# Mutations at the interface between a nanobody and a MarR family regulator

The starting design was a 119-residue nanobody, modelled with all three complementarity-determining regions (CDRs) against a largely helical surface of a MarR family transcriptional regulator from Alphaproteobacteria. Every structure and binding outcome described here was computed rather than measured.

Target sequence: MMNTVTSLMAESPEHLSPIGAGVLVAAHFGVSSDSRSFASKLGVAHALVLRECVTLAEEHQLISLENREERSQRLFYSLTAQGHDLLAKVH

Starting nanobody sequence: QVQLQESGGGLVQAGGSLRLSCAASGITSDDYLIAWYRQTPGKQRERIAIIFLSGKIKYVDSVKGRFTISRDDAKNTMYLQMNSLIPEDTAVYYCNLLEIDGGTLGEFWGRGTQVTVSS

Predicted complex (target, then binder):
Amino acid sequence: MMNTVTSLMAESPEHLSPIGAGVLVAAHFGVSSDSRSFASKLGVAHALVLRECVTLAEEHQLISLENREERSQRLFYSLTAQGHDLLAKVH
Amino acid sequence: QVQLQESGGGLVQAGGSLRLSCAASGITSDDYLIAWYRQTPGKQRERIAIIFLSGKIKYVDSVKGRFTISRDDAKNTMYLQMNSLIPEDTAVYYCNLLEIDGGTLGEFWGRGTQVTVSS
């Protein structure tokens, strides 16, 4: 998992943060597909994970946010076709 | 909680300019992303301009060089300057805000403002 995160950061056409790369990898391996579960497993602040998820979805189009309706304390997400393609390059 | 209200729409001749405003109230965090969308009848809403959390700005190709998104944090107001308008720009324009506040994500929309560009 750590090697995949490192490879993903190296192959990304944008500057992916370590947390952002971790979100993608965790979703890819079925470890976590929601923001609160990821934050708990990684020991990082949930607000920071939310920022990374929004950036991955809105700026990079690598994940799709599944419950972006008004006010959510747990964000569910999945890889887009672009996200799957990026991970296939480093897998 | 967050309320968005667009203004500045209307009828304008091709080649003309309009400035849309989106007044926001109820924002409780500096951590938000602002975008303009537009929608023509029978089509899905299209995001045409965005200021990302990082502060980076992106436009769709059809409006690049003609439209400028900006924000005035002192007034909690977002703007869309629309120059060199063409009939294809006729649409309802919506402002959109995604706010991160204390581990909660909120998405908010305005009611929209009509822009009509006559030939």
């Amino acid at each position: 998992m750590m090697n995949t995160v490192t490879s993903l950061m190296a192959e990304s056409p944008e500057h992916l943060s370590p947390i952002g790369a971790g979100v993608l990898v965790a979703a890819h391996f079925g470890v976590s597909s929601d923001s609160r579960s990821f934050a708990s497993k990684l020991g990082v602040a949930h607000a920071l994970v939310l920022r990374e998820c929004v950036t991955l979805a809105e700026e990079h189009q690598l994940i799709s946010l599944e419950n972006r309706e008004e006010r959510s304390q747990r964000l569910f997400y999945s890889l887009t076709a672009q996200g799957h393609d990026l991970l296939a390059k480093v897998h | 909680q967050v309320q968005l209200q667009e203004s500045g729409g209307g009828l304008v001749q091709a080649g003309g300019s309009l400035r849309l405003s989106c007044a926001a109230s109820g924002i409780t965090s500096d951590d938000y992303l602002i975008a303009w969308y537009r929608q023509t009848p029978g089509k899905q809403r299209e995001r045409i301009a965005i200021i990302f959390l990082s502060g980076k700005i992106k436009y769709v190709d059809s409006v690049k060089g003609r439209f400028t998104i900006s924000r005035d944090d002192a007034k909690n107001t977002m703007y869309l300057q629309m120059n060199s308008l063409i009939p294809e720009d006729t649409a309802v324009y919506y402002c959109n805000l995604l706010e991160i506040d204390g581990g909660t994500l909120g998405e908010f929309w305005g009611r929209g403002t009509q822009v009509t560009v006559s030939s």

Residues are numbered sequentially along each chain, without an antibody numbering scheme. CDR1 and CDR2 lay along the target helix bearing Arg51, Val54, Glu58 and Glu59, where the nanobody's framework Arg47 also formed a salt bridge with Glu58. CDR3 reached from the target's His46 to its loop around Ser72. Each mutant was made from, and compared with, the best design so far, termed the reference.

## 1. Position 52

The first mutant had glycine in place of Phe52, a CDR2 residue that packed against the target's Glu58 and Glu59. Its predicted grip was thereby loosened. Gly52 only grazed Glu59, and the binder's Lys56 lost its salt bridge to that residue. New hydrogen bonds to Glu59 from the binder's Leu53 and Lys58 apparently could not compensate for the missing ring.

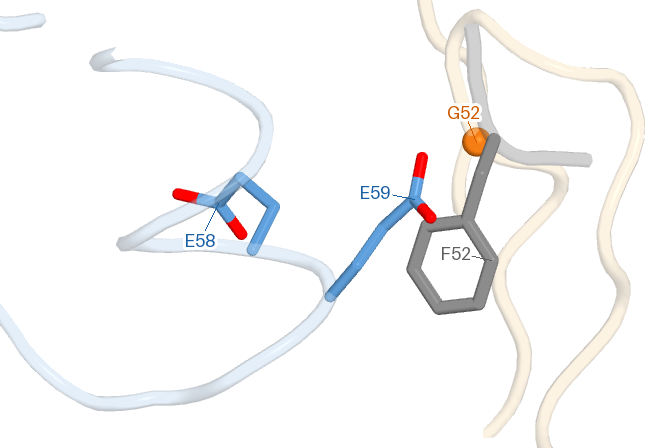
Glycine in place of Phe52 beside target Glu58 and Glu59, with the old side chain gray, the new residue orange and the target blue. Here and below, any dashes link polar atoms that lie close in one sampled model; some don't hold up in repeat predictions, and the text doesn't count them.

## 2. Positions 52, 53 and 56

CDR2 received tyrosine in place of Phe52, tryptophan in place of Leu53 and alanine in place of Lys56. Phe52 had covered the target's two glutamates, Leu53 had rested on Arg51 and Val54, and Lys56 had paired with Glu59. Predicted binding was greatly diminished, and no reliable pose emerged. Added bulk or the lost charge could have been responsible.

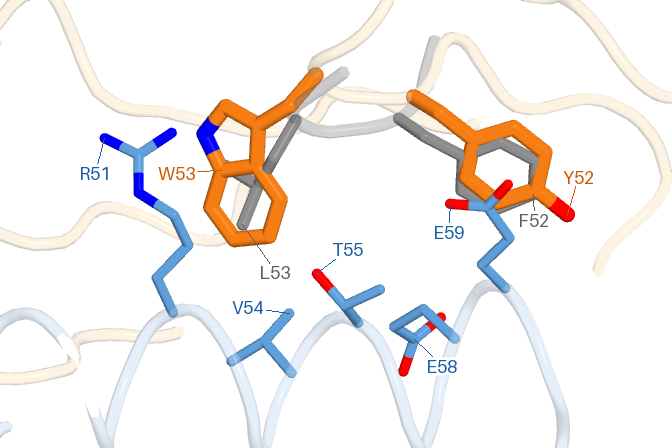
Tryptophan in place of Leu53 and tyrosine in place of Phe52, with target Arg51, Val54, Glu58 and Glu59.

## 3. Position 53

Asparagine was introduced in place of Leu53, which lay against the target's Arg51 and Val54. In the model, this left the nanobody much worse at binding, without a dependable placement. A small polar amide was probably a poor cover for valine and the aliphatic stem of arginine.

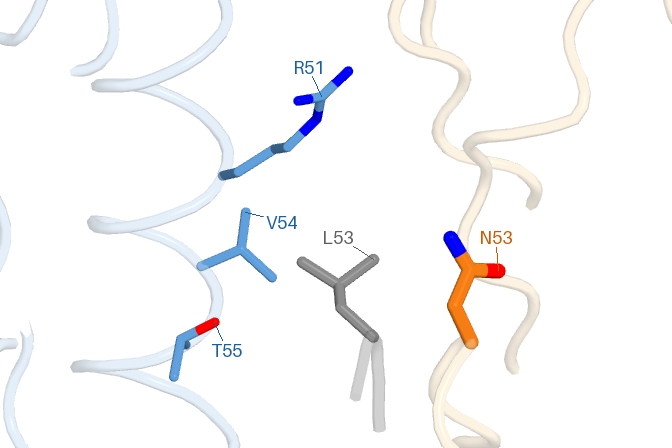
Asparagine in place of Leu53, with target Arg51, Val54 and Thr55.

## 4. Positions 31, 52 and 53

This mutant carried glutamate in place of Asp31, the CDR1 salt-bridge partner of target Arg51, with leucine in place of Phe52 and arginine in place of Leu53, both packed on the same helix. Its computed hold was sharply weakened, and its position was uncertain. Arg53 may have been repelled by the target's Arg51, although its effect was not isolated.

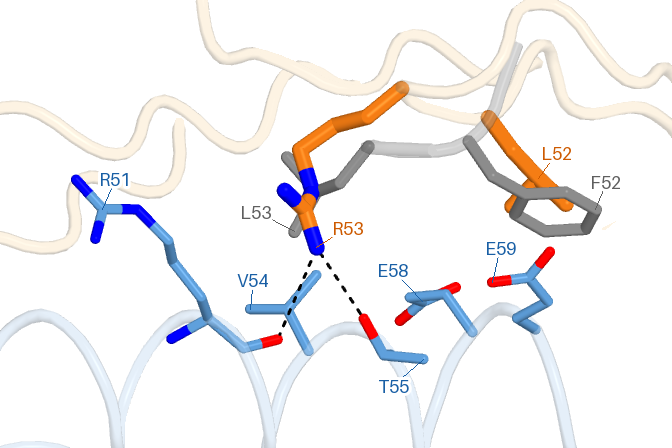
Arginine in place of Leu53 and leucine in place of Phe52, near target Arg51, Val54, Glu58 and Glu59.

## 5. Positions 104 and 108

CDR3 received isoleucine in place of Thr104, which contacted the target's Arg71, Ser72 and Gln73, and tyrosine in place of Phe108, which had no consistent partner. Predicted binding appeared essentially unaffected, and the reference was kept. Ile104 still packed on Arg71 and Gln73, while Tyr108 merely brushed Arg71. Isoleucine's similar branched shape may have made the threonine hydroxyl dispensable.

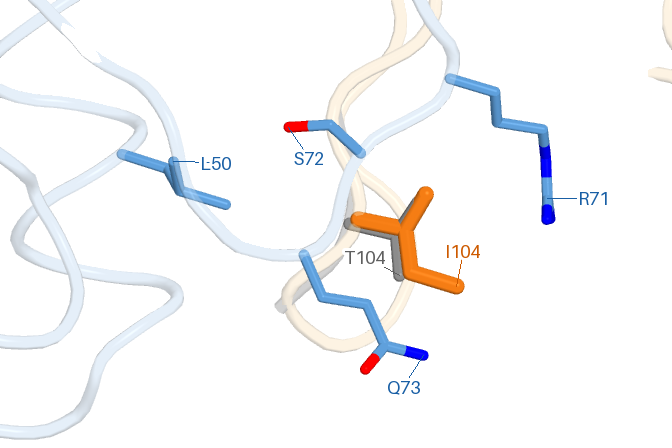
Isoleucine in place of Thr104, with target Arg71, Ser72 and Gln73.

## 6. Positions 31 and 105

Lysine was introduced in place of Asp31, the partner of target Arg51, and valine in place of Leu105. This CDR3 leucine packed on the target's Val54 and Leu75, and its backbone hydrogen-bonded to that of Ser72. The modelled nanobody was far worse at binding and had no settled orientation. Lysine would face a like charge, and valine might fall short of the hydrophobic patch.

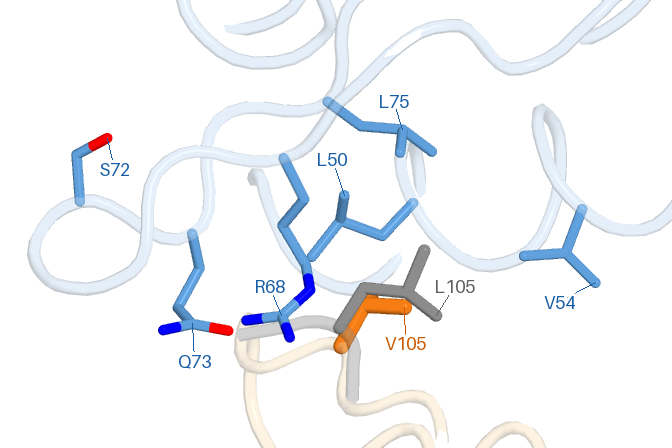
Valine in place of Leu105, with target Val54, Ser72 and Leu75.

## 7. Positions 103, 105 and 106

The mutations were alanine in place of Gly103, asparagine in place of Leu105 and tyrosine in place of Gly106. Gly103 had hydrogen-bonded through its backbone to target His46, Leu105 had covered the hydrophobic patch, and Gly106 had skimmed Arg71. The predicted grip was greatly loosened, with no credible complex. A polar residue at 105 or reduced loop flexibility might explain this.

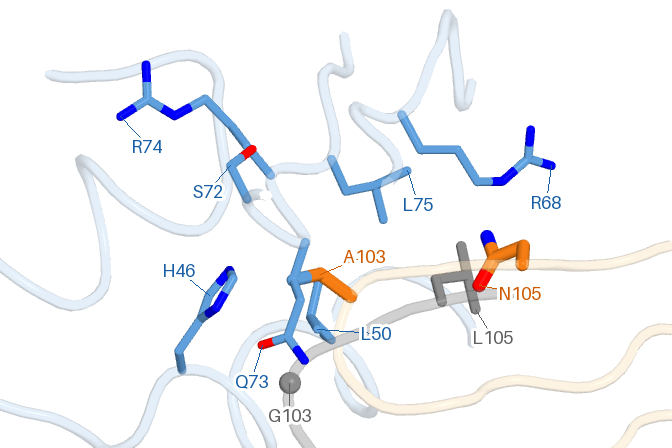
Asparagine in place of Leu105 and alanine in place of Gly103, near target His46, Ser72 and Leu75.

## 8. Positions 54 and 105

Alanine in place of the binder's Ser54, which lightly touched target Glu59, accompanied aspartate in place of Leu105, which lay on Val54 and Leu75. Binding appeared severely diminished in the prediction, which gave no trustworthy pose. Burying a carboxylate against nonpolar side chains seemed the likelier cause.

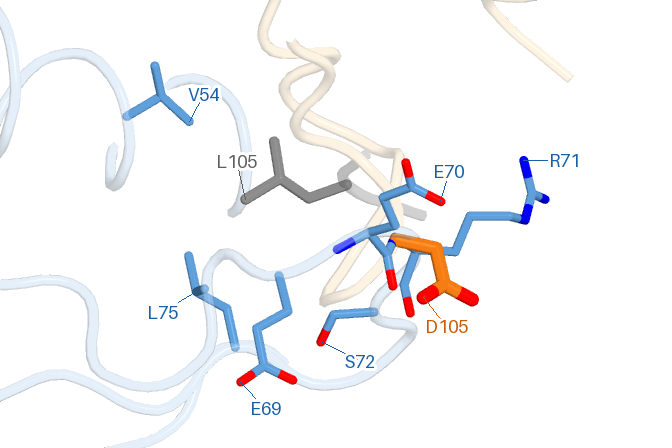
Aspartate in place of Leu105, overlaid on the reference pose near target Val54, Ser72 and Leu75.

## 9. Positions 53 and 108

This mutant had tyrosine in place of Leu53, the contact for target Arg51 and Val54, and asparagine in place of Phe108, which lacked a steady contact. In the model, the pair left the nanobody worse at binding. Tyr53 retained both partners and Asn108 found none, but the binder's Asp31 no longer packed on Arg51. The larger ring may have disturbed that neighbouring interaction.

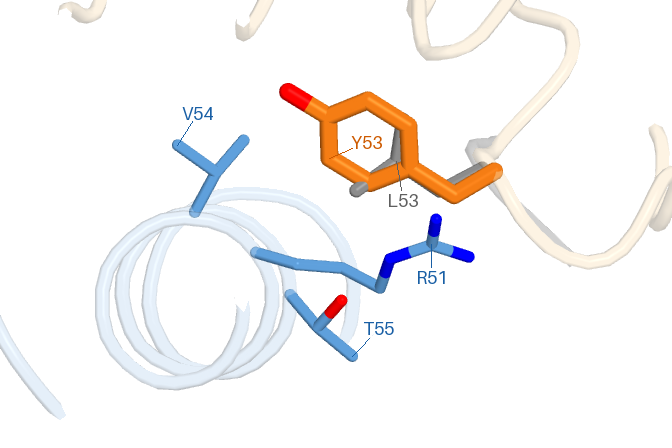
Tyrosine in place of Leu53, with target Arg51, Val54 and Thr55.

## 10. Positions 104 and 105

CDR3 received aspartate in place of Thr104, which lay along the target's Ser72 loop, and phenylalanine in place of Leu105, which met Val54 and Leu75. The computed hold was much weakened, and the binder could not be placed reliably. Phenylalanine preserved hydrophobicity, so its shape or the adjacent new charge may have been unsuitable.

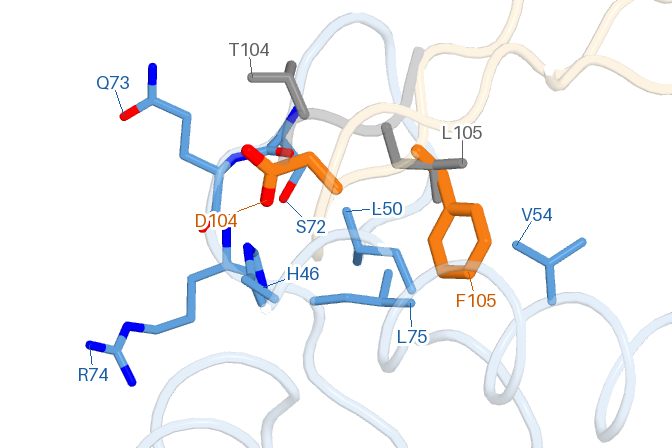
Phenylalanine in place of Leu105 and aspartate in place of Thr104, overlaid on the reference pose near target Val54, Gln73 and Leu75.

## 11. Position 100

Proline was introduced in place of Ile100, a CDR3 residue packed against the target's Ala47, Leu50 and Arg51. Predicted binding fell steeply, leaving no convincing pose. Proline probably both reduced the hydrophobic contact and constrained the loop backbone.

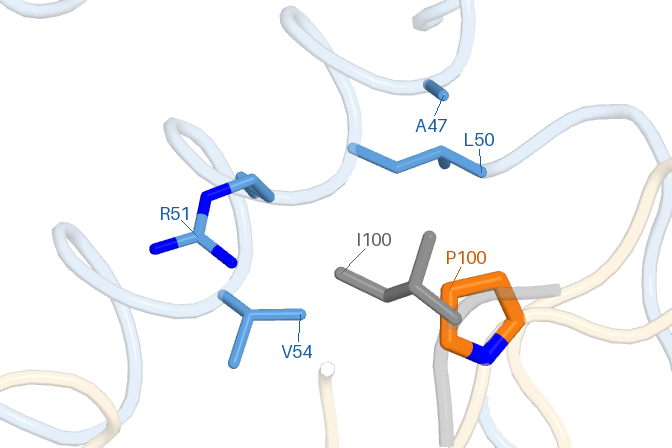
Proline in place of Ile100, overlaid on the reference pose beside target Ala47, Leu50 and Arg51.

## 12. Positions 31, 52 and 100

This mutant combined leucine in place of Asp31, arginine in place of Phe52 and alanine in place of Ile100. Asp31 and Ile100 had both contacted target Arg51, while Phe52 had covered Glu58 and Glu59. The model left it far worse at binding, with its placement unresolved. Removing a salt-bridging charge and hydrophobic bulk together plausibly cost too much.

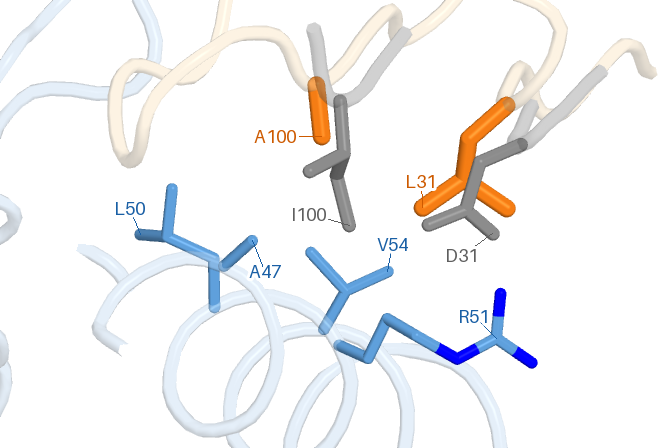
Alanine in place of Ile100 and leucine in place of Asp31, overlaid on the reference pose near target Leu50 and Arg51.

## 13. Positions 56 and 106

The binder received arginine in place of Lys56, which paired with target Glu59, and serine in place of Gly106, which grazed Arg71. Its predicted grip was thereby tightened, and this mutant became the reference. Arg56 kept the salt bridge and also packed on Glu59, while Ser106 remained peripheral. The binder's Leu53 lost contact with Val54, as did Thr104 with Ser72. The broader guanidinium group may have supplied the gain, but it was not tested alone.

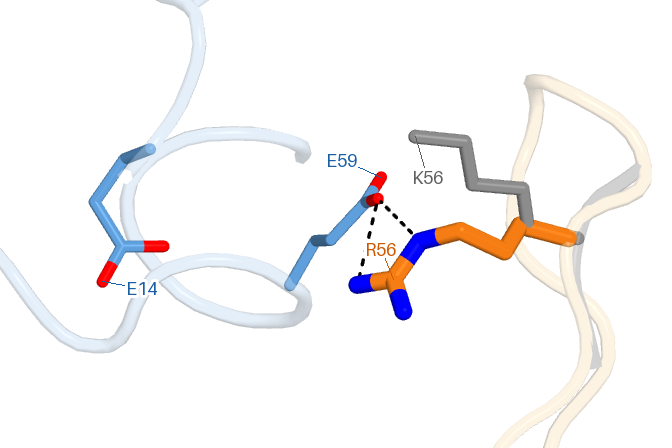
Arginine in place of Lys56, with target Glu14 and Glu59.

## 14. Positions 56, 98 and 106

Lysine returned in place of Arg56, the partner of target Glu59, alongside proline in place of Leu98 and alanine in place of Ser106. In this reference, CDR3's Leu98 packed on target Val54, and Ser106 lightly touched Arg71. Computed binding was greatly diminished, and no pose was well supported. Since lysine had been accommodated before, backbone distortion by proline was the leading suspect.

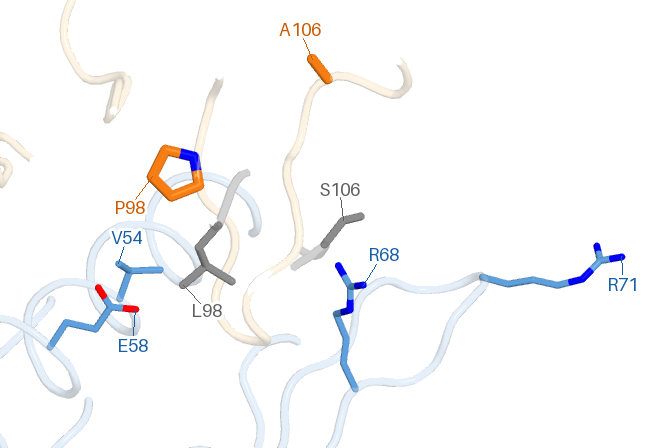
Proline in place of Leu98 and alanine in place of Ser106, near target Val54, Glu58 and Arg71.

## 15. Position 103

Aspartate was introduced in place of Gly103, whose backbone hydrogen-bonded to target His46. In the model, this left the nanobody better at binding, and the mutant became the reference. Asp103 packed on the target's Arg36 and His46 and hydrogen-bonded to His46 and the Ala47 backbone. The binder's Leu53 and Ile100 also gained contact with Val54. A short hydrogen-bond acceptor beside a basic residue probably helped to seat the loop.

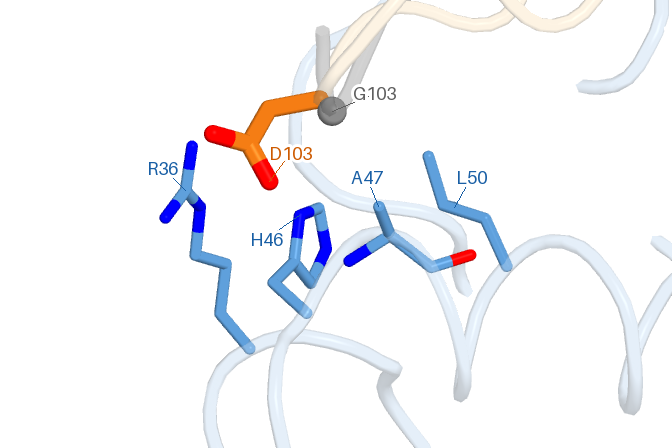
Aspartate in place of Gly103, with target Arg36, His46 and Ala47.

## 16. Position 103

The next mutant had glutamine in place of Asp103, which engaged the target's Arg36, His46 and Ala47. Its predicted hold was loosened, so aspartate stayed. Gln103 still packed on and hydrogen-bonded to His46 but lost the other partners, suggesting that aspartate's charge, its shorter reach or both mattered.

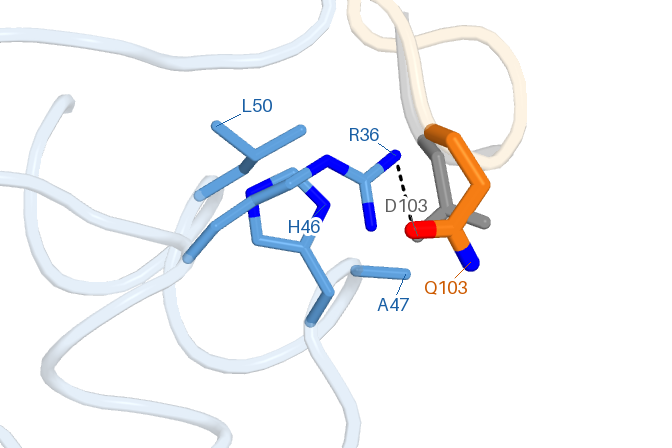
Glutamine in place of Asp103, with target Arg36, His46 and Ala47.

## 17. Positions 33, 58 and 98

The binder received arginine in place of each of Leu33, Lys58 and Leu98. On the target, CDR1's Leu33 had packed on Val54 and Glu58, CDR2's Lys58 had brushed Gln61, and Leu98 had contacted Val54 and Arg68. Predicted binding appeared enhanced, and all three mutations were retained.

Arg33 and Arg98 formed salt bridges with target Glu58, and the binder's Arg58 hydrogen-bonded to the Glu59 backbone. Arg56 additionally engaged target His15, and Asp103 formed a salt bridge with Arg36. The framework lost Arg47's salt bridge to Glu58, and the binder's Tyr37 and Asn96 lost hydrogen bonds to Arg68. Better charge matching around the glutamates probably outweighed these losses, though no single arginine could be credited.

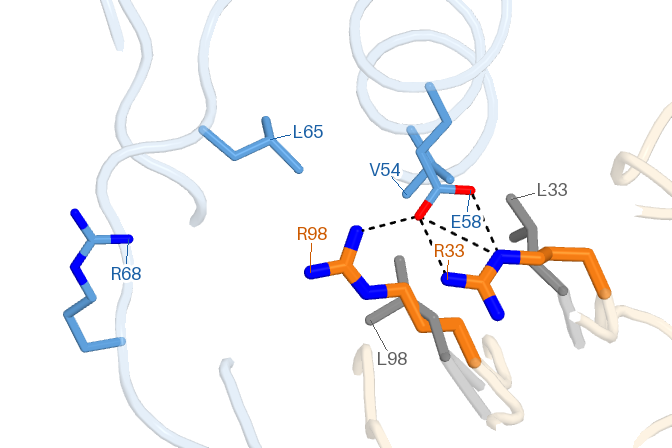
Arginine in place of Leu98 and of Leu33, with target Val54, Glu58, Leu65 and Arg68.

## What the predictions favored

Mutant 17 was the best design overall, with a confidently modelled interface and far better predicted binding than the start. It had accumulated Arg33, Arg56, Arg58, Arg98, Asp103 and Ser106.

Final nanobody sequence: QVQLQESGGGLVQAGGSLRLSCAASGITSDDYRIAWYRQTPGKQRERIAIIFLSGRIRYVDSVKGRFTISRDDAKNTMYLQMNSLIPEDTAVYYCNLREIDGDTLSEFWGRGTQVTVSS

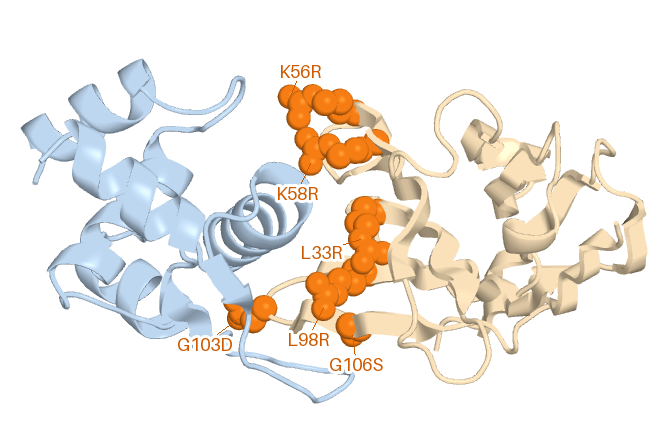
The final complex, with the target pale blue, the binder pale orange and side chains differing from the start as orange spheres.

The predictions favored a hydrophobic centre bordered by complementary charges. The binder's Leu53, Ile100 and Leu105 covered the target's Leu50, Val54, Leu75 and the stem of Arg51, while Phe52 lay across Glu58 and Glu59. Arginines at binder positions 33, 56, 58 and 98 suited these glutamates, although they were only introduced in combinations. Aspartate at 103 suited the target's Arg36 and His46, and Asp31 remained paired with Arg51.

The models disfavored glycine at binder position 52, asparagine at 53, proline at 100 and glutamine in place of Asp103. Every mutant that replaced Asp31 or Leu105 also fared far worse, though always with accompanying mutations. On this evidence, the predictions favored preserving the aliphatic contacts, keeping proline out of the contacting stretch of CDR3, and matching the target's surrounding charges.